How does a protein grip a sheet of β-strands? The site on the CRISPR-associated endoribonuclease Cas2 offers aliphatic and aromatic side chains to cover, but also glutamates and backbone groups that need water or hydrogen-bond partners. A binder, here a nanobody, has to bury the first kind without stranding the second.

Target sequence: MYVLIVYDVEEKRVAKVNKFLKTYLNWVQNSVFEGELTEAQLNRIVLWFKGHLDLECDSVLIYTASSEKWLSKRVIGVEKNSTDNIL

Starting nanobody: EVQLVESGGGLVQAGGSLRLSCAASGFTSSSIFEGWYRQAPGKQRVVVASIFILGVTNYPDSVKGRFTISRDNAKNTVYLQMNSLKPEDTAVYYCAKLPADRPGEDHWGQGTQVTVSS

All structures here are predicted, and each verdict on binding is computed from them rather than measured. Numbering runs sequentially along each chain, not by an antibody scheme. Each design is built on the best one so far, called the parent.

What happens with I53S, which replaces a CDR2 isoleucine resting on target V28? The design is a better predicted binder and becomes the parent. Serine keeps the V28 contact and adds a backbone hydrogen bond to target E34, while binder L54 reaches target N26. A smaller side chain may let the loop settle against the strand.

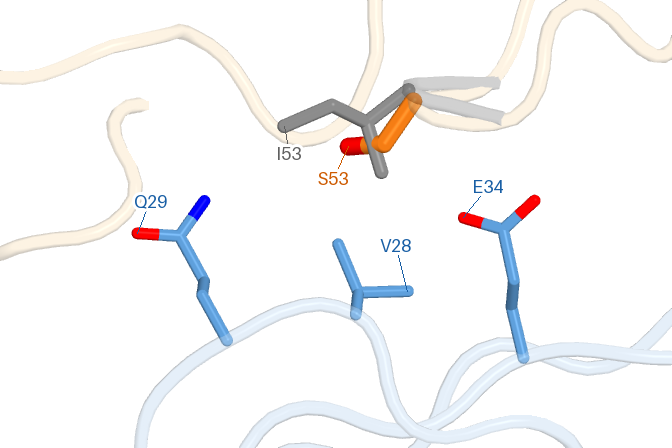
I53S beside target V28, Q29 and E34, with the old side chain gray, the new one orange and target residues blue. The close-ups each come from a single predicted structure, whose polar contacts are dashed; the text counts only contacts that most of the models share.

Binder L54 touches target N26 and E34 and makes a backbone hydrogen bond to E34, so how does its isomer fare in L54I? This is a far poorer predicted binder, with no reliable placement on the target. Branching next to the backbone may disturb the loop's fit.

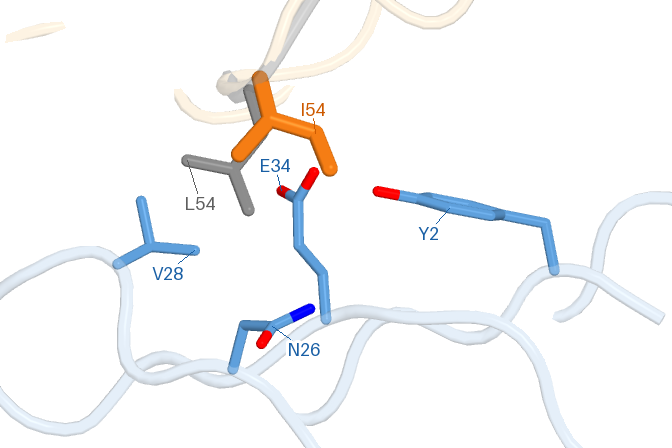
L54I with target Y2, N26, V28 and E34.

What about L54V+G104L, which shortens that leucine and enlarges a CDR3 glycine grazing target L61, Y63 and K73? Again the result is a far poorer predicted binder without a dependable pose. Valine shares isoleucine's branching, though either mutation could be responsible.

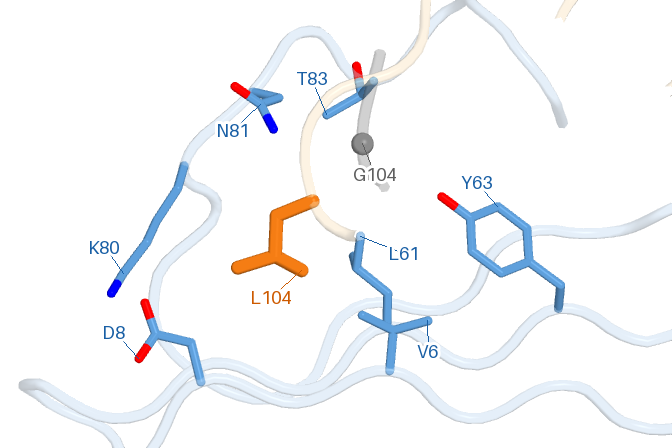
G104L among target V6, L61, Y63 and N81.

In CDR1, F33 lies against target L71 and L87. What follows from changing it and the same glycine in F33I+G104M? The pair makes a poorer predicted binder. I33 meets target L4, Y63 and L71, and M104 meets L61 and K80, but binder positions 33 and 98 both lose target L87. The new contacts may not repay those losses.

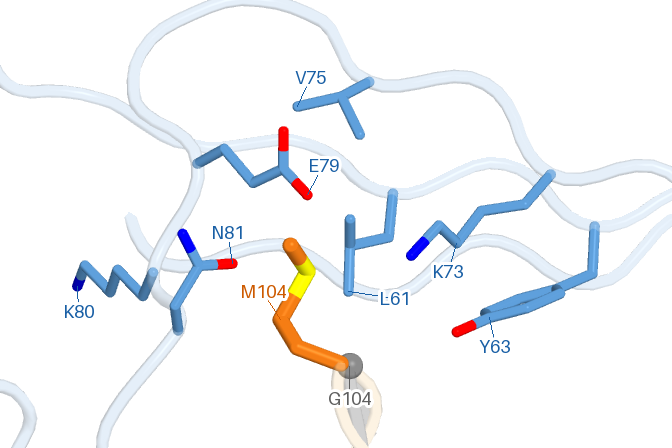
G104M near target L61, Y63, K73 and K80.

Does removing a CDR3 charge with D106Q matter, where aspartate leans on target L87? As a predicted binder it is about equal, and the parent stays. Glutamine touches L87 too, suggesting that the charge contributes little.

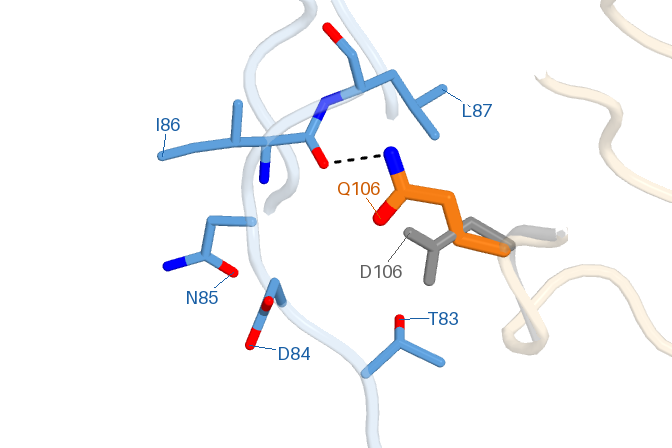
D106Q alongside target T83, N85, I86 and L87.

Binder I32 in CDR1 contacts target L4 and V32, and V56 in CDR2 contacts target Y2. What does I32L+V56W do? It yields a better predicted binder, and both mutations carry forward. Each position keeps its partners, while binder N58 gains a hydrogen bond to the backbone of target S66. Tryptophan may cover Y2 more fully, or leucine may fit better; the pair cannot separate these effects.

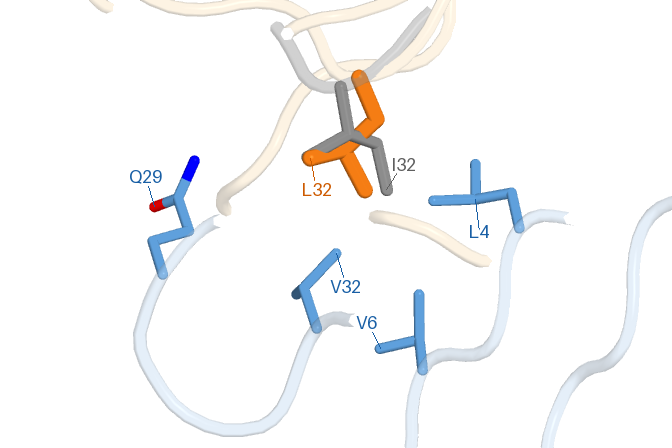
I32L facing target L4, V6, Q29 and V32.

With L32 now on target L4 and V32, and W56 on target Y2, how does L32E+W56Y compare? It is a far poorer predicted binder, and no clear pose emerges. A carboxylate in a hydrophobic patch is the likelier cause, although the tyrosine is not tested alone.

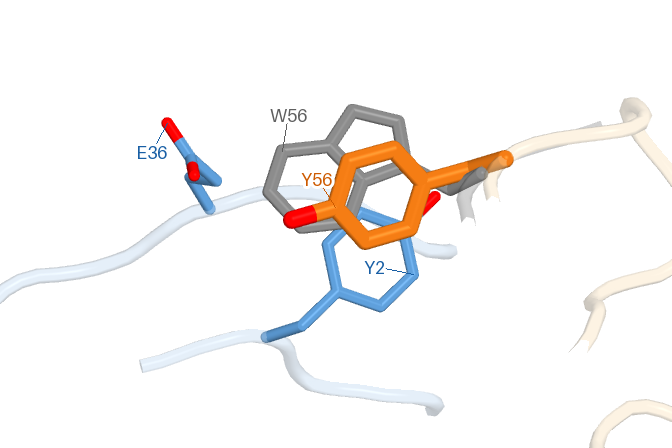
W56Y laid onto the parent's pose, by target Y2 and E36.

What comes of L98I, which moves the branch of a CDR3 leucine lying against target Y63? A better predicted binder results, and it becomes the parent. Isoleucine touches the same tyrosine, so the contacts do not explain the gain.

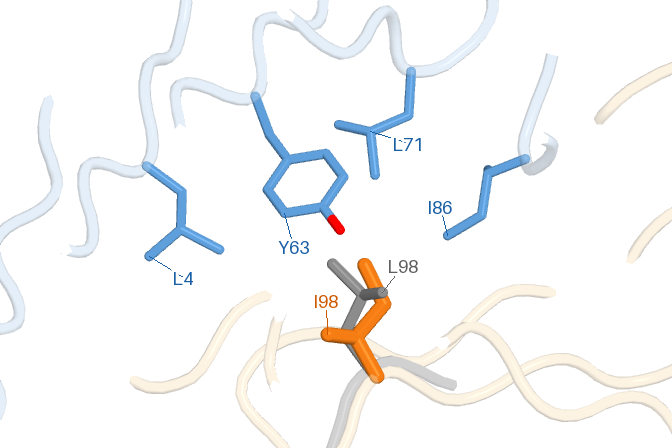
L98I with target L4, Y63, L71 and I86.

L32Y+Y59F puts a ring where leucine meets target L4 and V32, and strips the hydroxyl from a CDR2 tyrosine skimming target S67. What is the effect? The design is a far poorer predicted binder that cannot be placed with confidence. Crowding at position 32 is plausible, but Y59F may contribute.

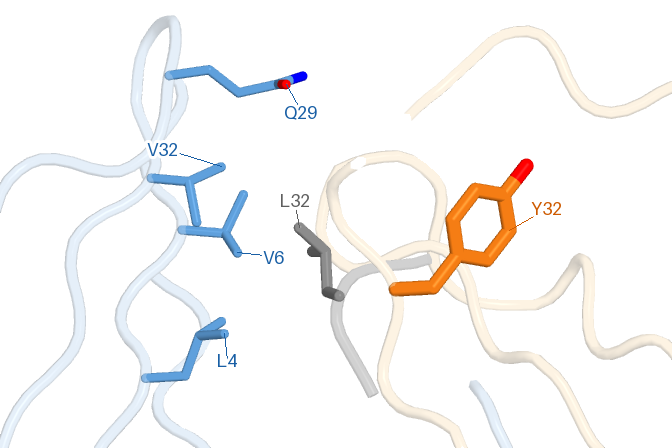
L32Y beside target L4, V6, Q29 and V32.

And L32M+D106T, which puts a flexible chain on that patch and replaces an aspartate now only brushing target T83, N85 and I86? This too is a far poorer predicted binder. M32 adds target V6 and T106 makes a backbone hydrogen bond to target D84, but binder S30 loses its bond to target Q29, and binder Y37 leaves target W70. The new contacts may come at the price of shifting the nanobody.

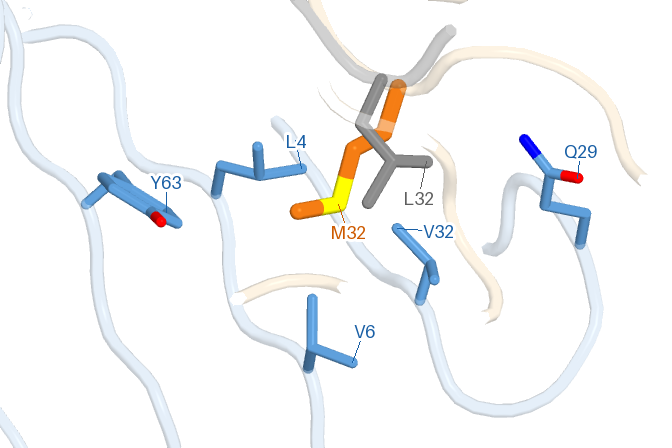
L32M among target L4, V6, V32 and Y63.

In CDR3, P103 sits on target V6 and L61 and makes a backbone hydrogen bond to Y63. What if it changes along with the loosely engaged D106, in P103V+D106V? The outcome is a poorer predicted binder, although V103 preserves those interactions and V106 reaches target L87. The contacts give no clear reason; proline's rigidity may help shape the loop.

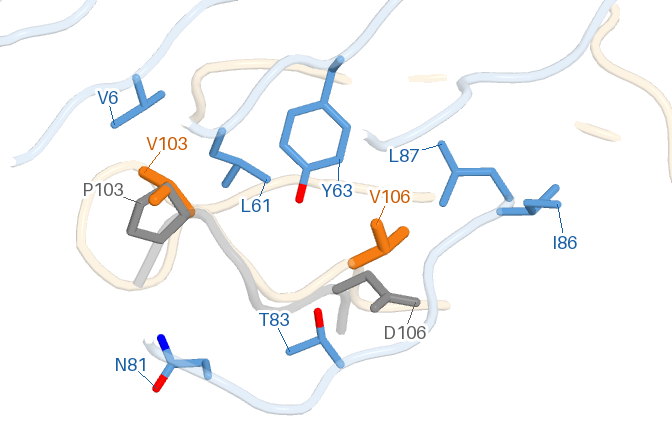
P103V+D106V with target V6, L61, Y63 and L87.

How does CDR3 respond to A100N, where alanine makes only glancing contact with target Q29? The nanobody becomes a far poorer predicted binder with no settled pose. Perhaps the larger amide lacks room or hydrogen-bond partners.

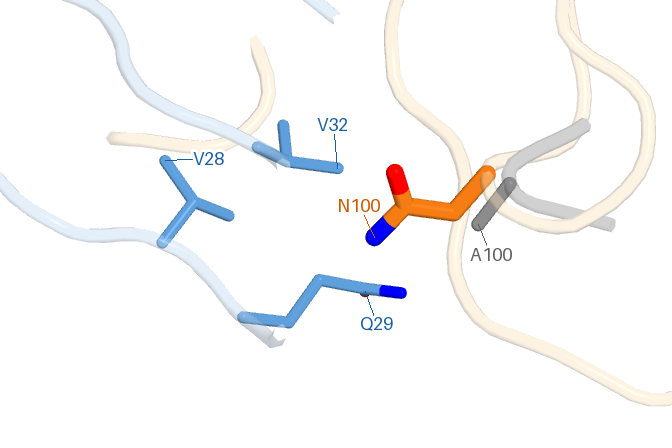
A100N laid onto the parent's pose, near target V28, Q29 and V32.

Binder N58 in CDR2 hydrogen-bonds to the backbone of target S66 and S67, whereas P99 in CDR3 has no consistent partner. Where does N58L+P99F lead? It gives a better predicted binder, and both mutations are kept. L58 lies against target A65 and S66, and binder W56 trades a hydrogen bond to target E36 for close contact. Nonpolar burial may outweigh the lost bonds, or F99, still without a steady contact, may act through loop shape.

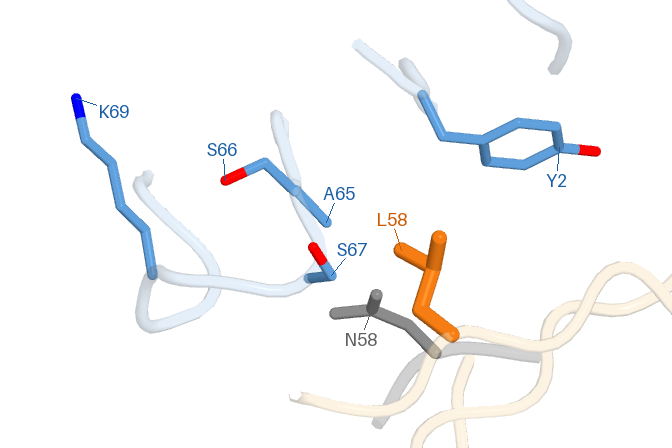
N58L beside target Y2, A65, S66 and S67.

L54 covers target N26, V28 and E34, while W56 covers Y2 and E36. What does redistributing their bulk with L54F+W56G achieve? The design is a poorer predicted binder. F54 retains leucine's interactions, but G56 holds nothing steadily and binder F52 loses target L4, which points tentatively to the missing tryptophan.

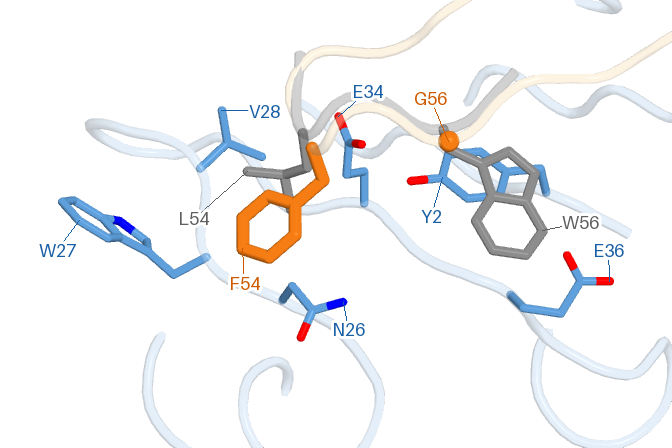
L54F+W56G with target Y2, N26, V28, E34 and E36.

What does R102G change, given that this CDR3 arginine scarcely reaches target N81? It makes a poorer predicted binder. Glycine has no lasting contact, but so little is lost that added loop flexibility seems the more likely explanation.

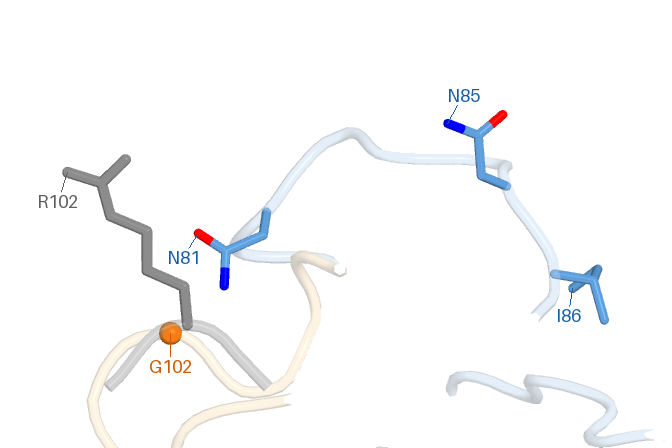
R102G near target N81, N85 and I86.

How does L32N fare, swapping the leucine against target V32 for an amide of similar size? It is a far poorer predicted binder, lacking a trustworthy pose. As a lone mutation, it suggests that this position needs a nonpolar side chain.

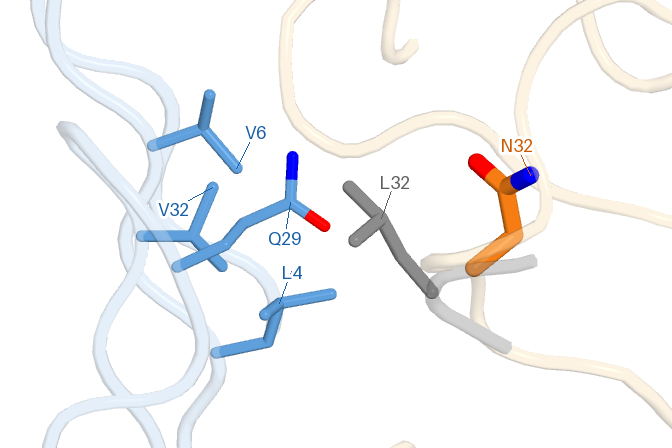
L32N laid onto the parent's pose, facing target L4, V6, Q29 and V32.

What does L58W bring where leucine meets target A65 and S66? It is neither a better nor a poorer predicted binder, so the parent stands. W58 contacts target E68 instead, and binder W56 regains its hydrogen bond to E36, apparently an even exchange.

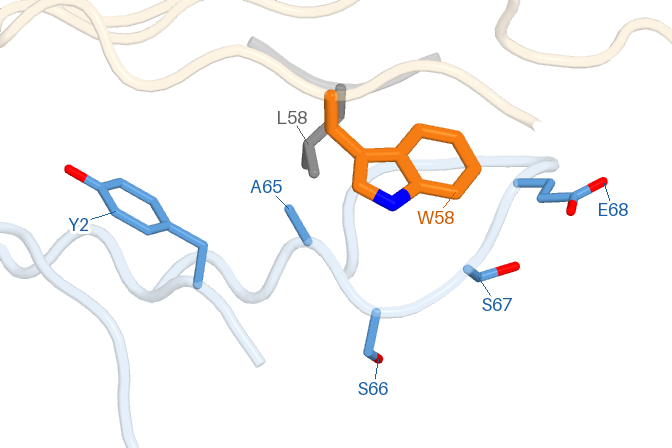
L58W alongside target A65, S66, S67 and E68.

The best design overall carries I32L+I53S+V56W+N58L+L98I+P99F and is a far better predicted binder than the start, with a confidently modelled interface.

Its sequence: EVQLVESGGGLVQAGGSLRLSCAASGFTSSSLFEGWYRQAPGKQRVVVASIFSLGWTLYPDSVKGRFTISRDNAKNTVYLQMNSLKPEDTAVYYCAKIFADRPGEDHWGQGTQVTVSS

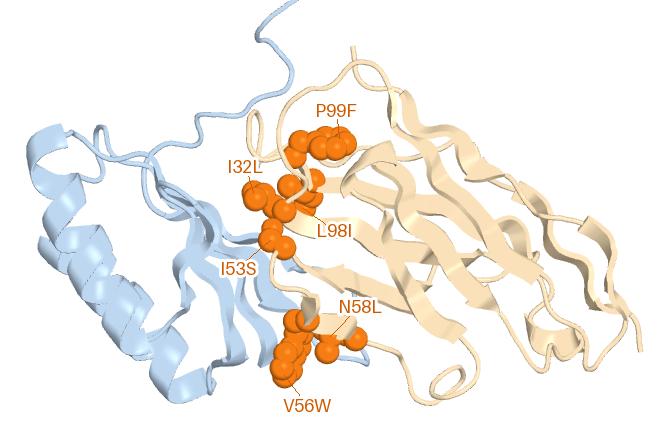
The whole final complex, with the target pale blue, the binder pale orange and side chains that differ from the start as orange spheres.

The predictions favor hydrophobic cover across the target's strands: binder L32 on V32, F33 on L71, F52 on Y2, L4, A65 and L71, I98 on Y63, and P103 on V6 and L61. They also favor a large aromatic at binder position 56, over target Y2, and accept leucine or tryptophan at 58. Backbone hydrogen bonds anchor this cover, from a small S53 and from L54 to target E34, and from P103 and G104 to target Y63 and K73.

Single mutations argue against a polar amide at binder position 32 or 100, β-branching at 54 and glycine at 102. Paired mutations caution, less firmly, against charge or extra length at 32, shrinking 33 or 56, and replacing P103 or G104. On this surface, the predictions favor side chains that fit over those that merely touch more.